Scientist: How does a small helical protein grip a surface where nonpolar patches lie among charged side chains and exposed backbone? That is the problem posed by this site on a four-helix bundle protein from Bacillota.

The target is: MADSKLRDMSTEFAVKVIKVCDSVKGHYSLVNQLERSATLIGANIREAAYAHGKADFIAKLQISLKECYETEYWIELFSKAELLDADTAKELLNLCGTLRRILIASVNTAKTNKNDPTTEN

The starting minibinder is: MSEEELKKLAEELKEKFEELAKKHGVDPKKVEKEYKKAEKKESNPGKAALKFVAKIIEDTDDPKMMFEFIEAAALFHEEVSQ

The predicted pose of the binder on its target:
Amino acid sequence: MADSKLRDMSTEFAVKVIKVCDSVKGHYSLVNQLERSATLIGANIREAAYAHGKADFIAKLQISLKECYETEYWIELFSKAELLDADTAKELLNLCGTLRRILIASVNTAKTNKNDPTTEN
Amino acid sequence: MSEEELKKLAEELKEKFEELAKKHGVDPKKVEKEYKKAEKKESNPGKAALKFVAKIIEDTDDPKMMFEFIEAAALFHEEVSQ
């Protein structure tokens, strides 16, 4: 059992999305896309924990980060299409945003970019 | 965030790095030494923390140790950004 907060948070997020996806009627191909991207966030975080070097670690986190952006798009789309109520969408976006920000910081930290100390935005 | 709050968070990060170093059999005094060096070079506690983090991670060869340092630094960054 890993004691990583990223692993725990991403797993908790994935479980919430799975339950939300179970409650959505219709639009099955879009629901599958949301569920896939949301669960891949955590899957790639777990792979990063067993990376074979810094470059492999960064690559896995970047894949996880990509899945965060895609997941946020699906949640926003589902909210605008009224497939998710506003409170549920807000909760999911907050959780995904926290994961995204931590992943961005993790990638930047892993790069140890001494040539660009000002790019942390 | 006030400079006092940022300095407190930076010291908490240093303490977490010391804990992680000890967990992995690395002398925590190395962590303290790098933190003091960064403090002398940077008056802003956040920038000092970033330099400290970069140096510790650069010197880490163990991938699990590296992951834990990076995660702790990322959580620090998230807290600072709030």

Colleague: All the structures and binding effects here come from a prediction model, not from laboratory measurement. At the start, the binder meets the target through its fourth helix. Its Met66, Phe67, Ile70, Ala74, Leu75 and His77 provide packing, while its Glu71 and Glu78 add polar contacts. Each variant is built on the working design, the best so far, and compared with it.

Scientist: What happens with F67K and A74G together?

Colleague: That variant ranks far lower. The binder's Phe67 originally rests on the target's Ala48, Ala49 and Phe57, and its Ala74 on the target's Ala105 and Ser106. With both replaced, no reliable pose emerges. Lysine may bring charge into a nonpolar patch, and glycine removes a methyl group and tends to loosen helices, but their effects cannot be separated.

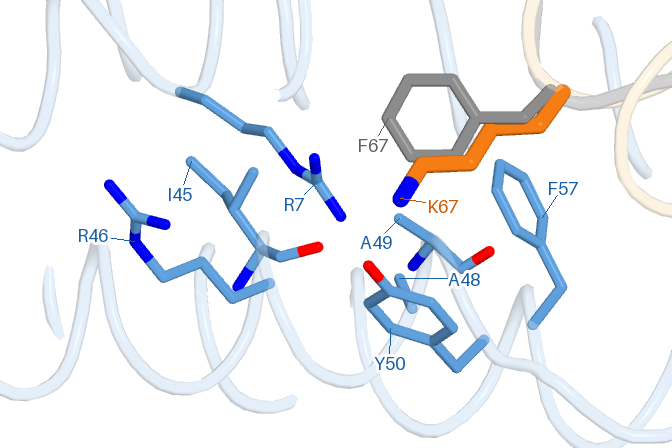
F67K is overlaid on the earlier pose near the target's Ala48, Ala49 and Phe57, with the old side chain gray, the new one orange and target residues blue. Only one of the repeated predictions is pictured each time, with dashes for its possible hydrogen bonds; the text follows the consensus of the predictions, so the two can differ.

Scientist: How about E78K?

Colleague: Computed binding goes down. The binder's Glu78 lies against the target's Arg101 and Ile102 and forms a salt bridge with the arginine. The lysine variant has no dependable pose, so I can only infer that facing one positive charge with another is unfavorable.

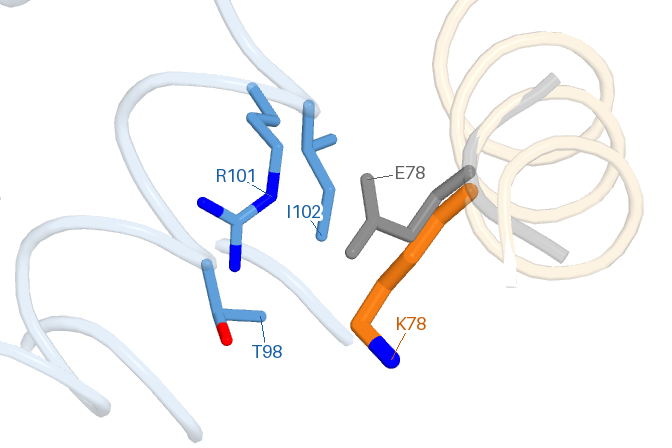
E78K is shown with the target's Thr98, Arg101 and Ile102.

Scientist: And E71Q?

Colleague: It ranks worse. The binder's Glu71 hydrogen-bonds to the target's Ser4 and to the backbone of Lys5 and Leu6, where a target helix begins. Exposed backbone NH groups at such a spot suit a negative carboxylate. Glutamine is similar in size but neutral, which may explain why the binder can no longer be placed with confidence.

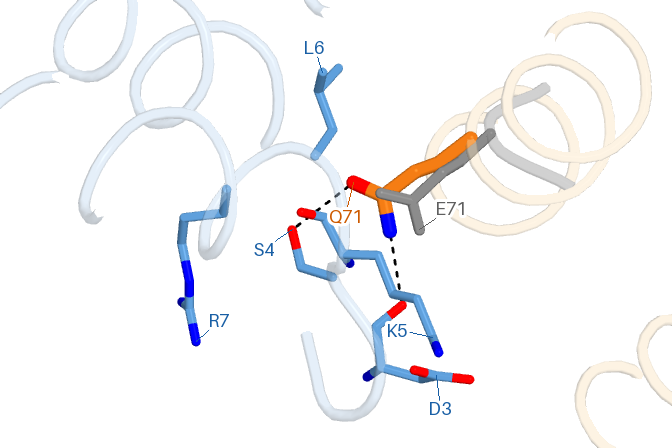
E71Q is shown beside the target's Ser4, Lys5 and Leu6.

Scientist: What do A54H and I70V do as a pair?

Colleague: They are predicted to improve binding greatly, and both enter the working design. On the binder's third helix, Ala54 only grazes the target's Thr112, whereas the longer His54 settles against it. On the fourth, Val70 keeps isoleucine's contacts with the target's Phe57, Ser106 and Ala110 but not Thr109. The binder's Glu71 also gains packing on the target's Leu6, while its Phe67 leaves Ala49. Extra reach at one position and less bulk at the other may seat the binder better, though neither substitution can be credited alone.

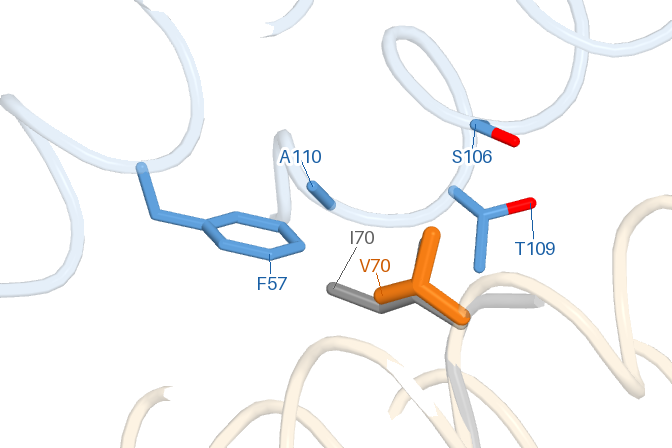
I70V is shown among the target's Phe57, Ser106, Thr109 and Ala110.

Scientist: Where does F67V land?

Colleague: Far lower in the ranking. In the working design, the binder's Phe67 touches the target's Leu6, Ile45 and Phe57. Valine keeps Phe57 but exchanges the others for Ala48 and Ala49. The binder's Pro63 gains contact with Ala49, and its Glu71 loses the hydrogen bond to Ser4. Being nonpolar seems insufficient here, and the reach of the ring probably matters.

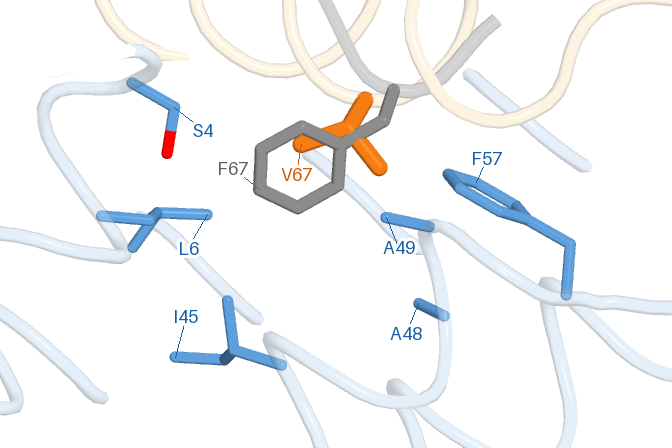
F67V is shown with the target's Leu6, Ile45, Ala48, Ala49 and Phe57.

Scientist: What is the result of M66E?

Colleague: Computed binding goes down sharply. The binder's Met66 lies along the target's Lys54 and Phe57. Glutamate stays against Phe57 and forms a salt bridge with Lys54, whose backbone-level contact with the binder also changes through a new hydrogen bond from the backbone of the binder's Thr60. These additions apparently cannot repay the cost of stripping water from a carboxylate beside an aromatic ring.

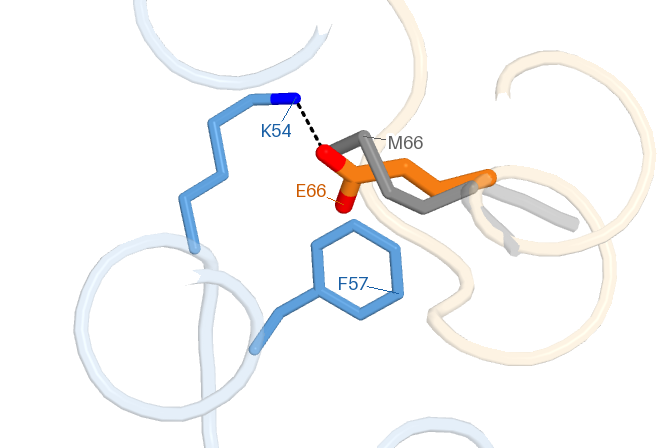
M66E is shown next to the target's Lys54 and Phe57.

Scientist: Suppose E58W comes with H77Y?

Colleague: The combination ranks lower. The binder's Glu58 only skims the target's Lys54 and Thr112, while tryptophan reaches Asn113 and Lys114. At binder position 77, histidine's packing on the target's Ala105 gives way to tyrosine's faint contact with Thr109. The new contacts in a polar region may be poor compensation, but either substitution could be responsible.

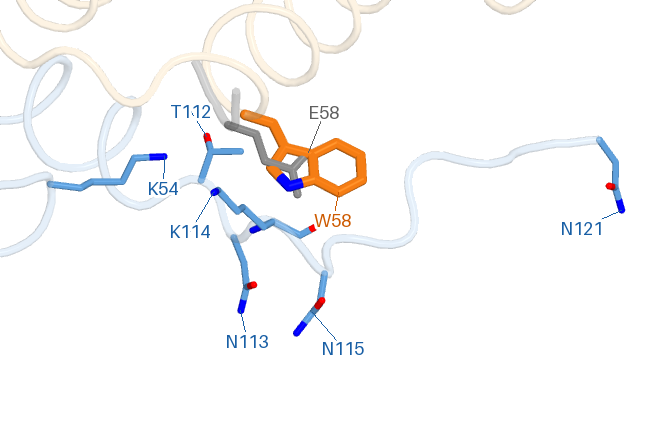
E58W is shown near the target's Lys54, Thr112, Asn113 and Lys114.

Scientist: What about K41E?

Colleague: The ranking is essentially unchanged, so the working design keeps its lysine. This position is on the binder's second helix, where neither residue makes lasting contact with the target. That is probably why reversing the charge matters so little.

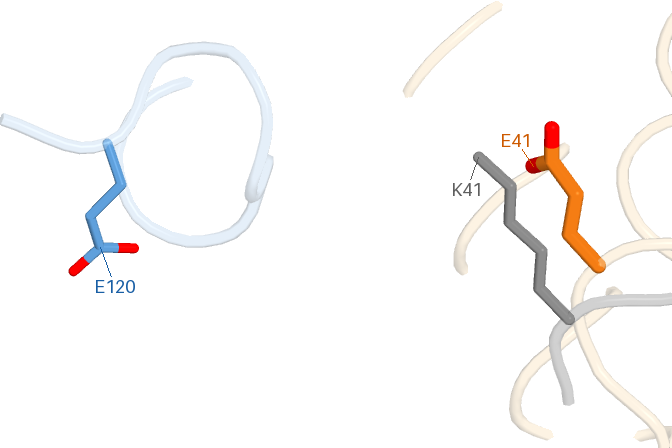
K41E is shown with the target's Glu120.

Scientist: How does V70L fare?

Colleague: It is predicted to impair binding severely. The binder's Val70 fits among the target's Phe57, Ser106 and Ala110, but leucine yields no trustworthy pose. Since isoleucine has the same size and does give a pose, shape is the likelier issue. Valine and isoleucine branch right beside the backbone, while leucine carries its fork farther out, where it may crowd the target.

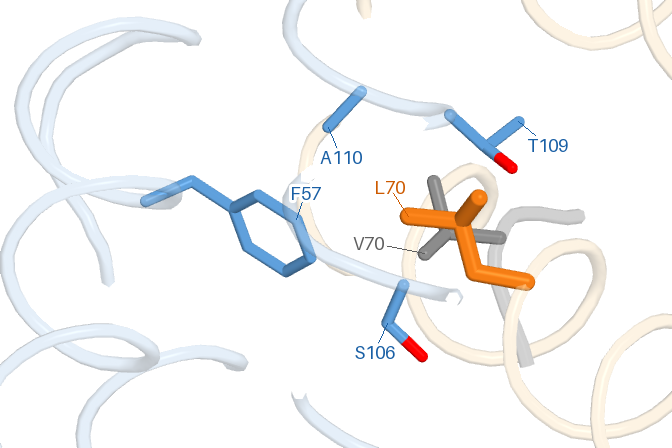
V70L is shown amid the target's Phe57, Ser106, Thr109 and Ala110.

Scientist: And if the substitution is E71K?

Colleague: The variant ranks much worse. No reliable pose remains to replace the hydrogen bonds from the binder's Glu71 to the target's Ser4 and the backbone of Lys5 and Leu6. Lysine's ammonium group cannot accept hydrogen bonds. Taken with the glutamine result, this suggests that the start of this target helix wants a negatively charged acceptor.

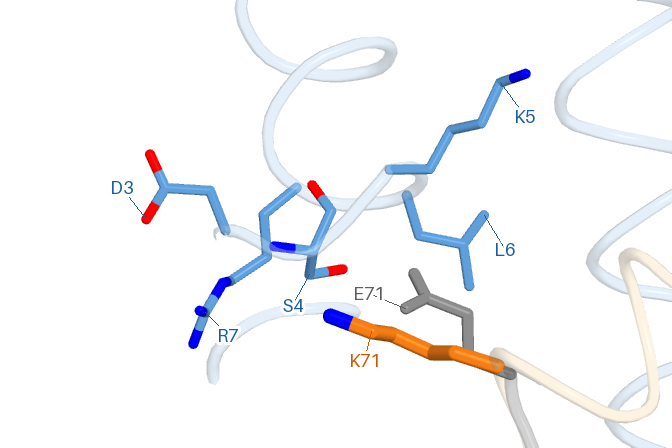
E71K is overlaid on the earlier pose beside the target's Ser4, Lys5 and Leu6.

Scientist: What comes of L50H?

Colleague: Computed binding holds about level, and leucine stays. Neither side chain at this position on the binder's third helix touches the target consistently in this comparison. The binder's Pro63 picks up contact with the target's Ala49, without evident benefit.

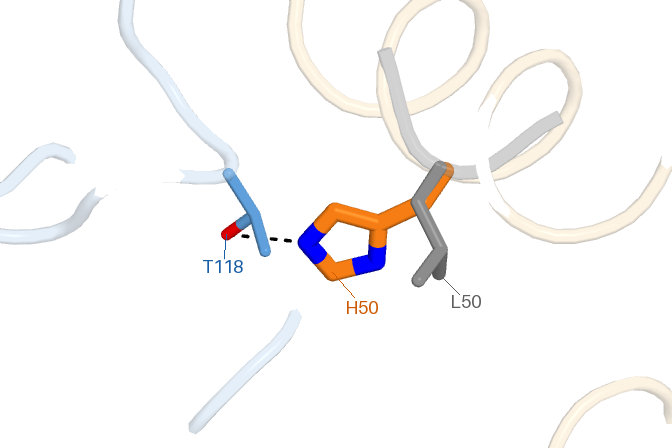
L50H is shown with the target's Thr118.

Scientist: What does M66W do?

Colleague: It ranks higher and joins the working design. Tryptophan retains methionine's contacts with the target's Lys54 and Phe57 and extends to Gly53. Elsewhere, the binder's Leu50 meets the target's Thr109, and its His54 hydrogen-bonds to the backbone of Thr109 and Lys111. A broad ring can cover both a glycine and the hydrocarbon stem of a lysine. Given the glutamate result, this spot seems to reward nonpolar coverage more than charge pairing.

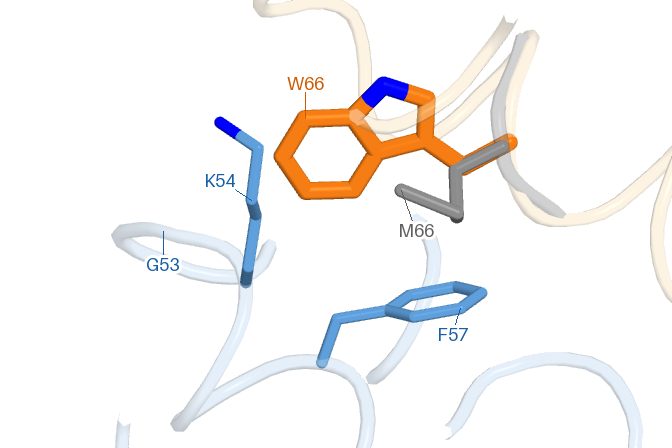
M66W is shown with the target's Gly53, Lys54 and Phe57.

Scientist: How do P63H and V70Q work out together?

Colleague: Computed binding goes down steeply. The binder's Pro63 sits on the target's Ala49 and Ala51, while histidine keeps only Ala51 and hydrogen-bonds to its backbone. Gln70 loses valine's contact with the target's Ser106 and puts a polar amide by Phe57. The binder's third helix also suffers, as Leu50 leaves the target's Thr109, His54 loses its hydrogen bond there, and Ile57 leaves the target's Lys54. Glutamine in a tight spot is a plausible cause, but histidine may contribute too.

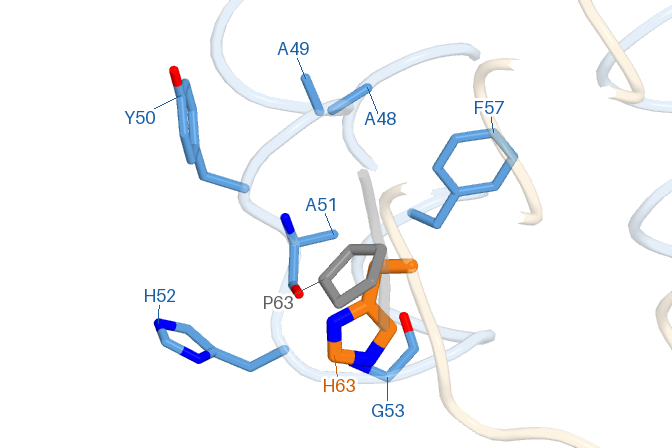
P63H is shown near the target's Ala49, Tyr50 and Ala51.

Scientist: And P63A by itself?

Colleague: That is predicted to improve binding, so it is carried forward. Alanine touches the target's Ala49 and Ala51 just as proline does. The binder's Ile57 trades packing on the target's Lys54 and Ala110 for a backbone hydrogen bond to Lys54. Its Glu78 gains the target's Thr98, and its Leu50 loses Thr109. These mixed changes give no clear explanation, though alanine may let the fourth helix settle more freely than rigid proline.

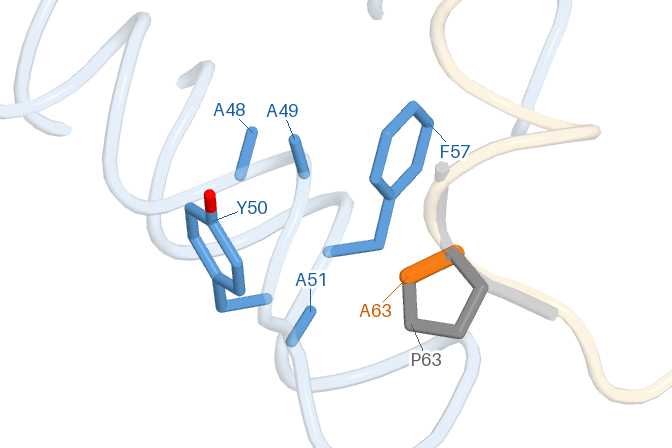
P63A is shown with the target's Ala49, Tyr50 and Ala51.

Scientist: What happens when K64A accompanies E78L?

Colleague: The variant ranks about the same and is not adopted. At binder position 64, lysine's packing on the target's Tyr50 gives way to a hydrogen bond between the backbones of Ala64 and the target's Ala49. Leu78 gives up the target's Thr98 and the Arg101 salt bridge, keeps Ile102 and adds Ala105. The pose shifts, bringing the binder's Lys23 near the like-charged Arg7 of the target. Gains and losses may cancel, so the salt bridge looks replaceable, at least in this pairing.

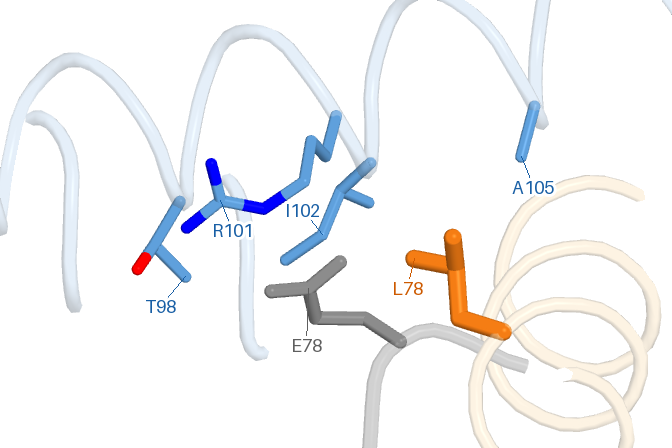
E78L is shown with the target's Thr98, Arg101, Ile102 and Ala105.

Scientist: How does E58Q compare?

Colleague: It ranks worse. The binder's Glu58 only brushes the target's Lys54, and glutamine only brushes Thr119. Elsewhere, the binder's Leu50 and Glu78 lose the target's Ala105 and Thr98, respectively, while its Ile57 and Lys64 gain packing. The contacts do not settle the cause. Both replacements at position 58 remove a negative charge, so a longer-range attraction may be involved.

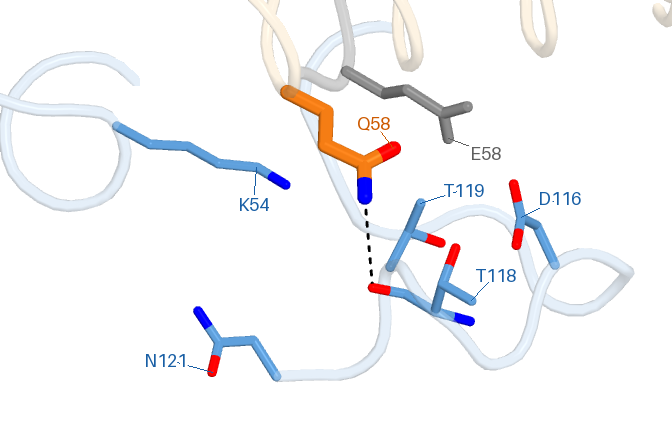
E58Q is shown with the target's Lys54 and Thr119.

Scientist: Which design comes out best overall?

Colleague: The one carrying A54H, P63A, M66W and I70V. It ranks far higher than the start, and its interface is predicted with confidence.

Its sequence is: MSEEELKKLAEELKEKFEELAKKHGVDPKKVEKEYKKAEKKESNPGKAALKFVHKIIEDTDDAKMWFEFVEAAALFHEEVSQ

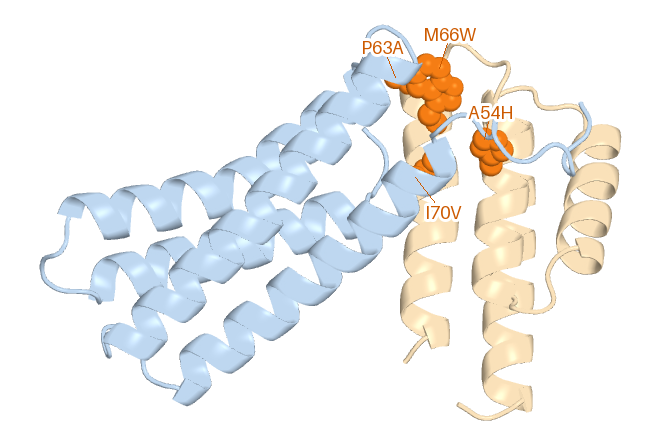
The final complex shows the target in pale blue and the binder in pale orange, with orange spheres for side chains that differ from the start.

Scientist: So what does this target want from a binder?

Colleague: The predictions favor nonpolar side chains of the right shape around the target's Phe57: tryptophan at binder position 66, phenylalanine at 67 and a compact residue branched near the backbone, such as valine, at 70. They favor glutamate at 71 to accept hydrogen bonds at the start of the target's helix, and alanine over proline at 63. Histidine at 54 reaches the target's backbone near Thr109, although its benefit is only seen together with valine at 70. Glutamate is worth keeping at 58, and it suits 78, where leucine may also serve. They argue against an acid at 66, a small side chain at 67, leucine at 70, loss of the negative charge at 71, and a positive charge facing the target's Arg101.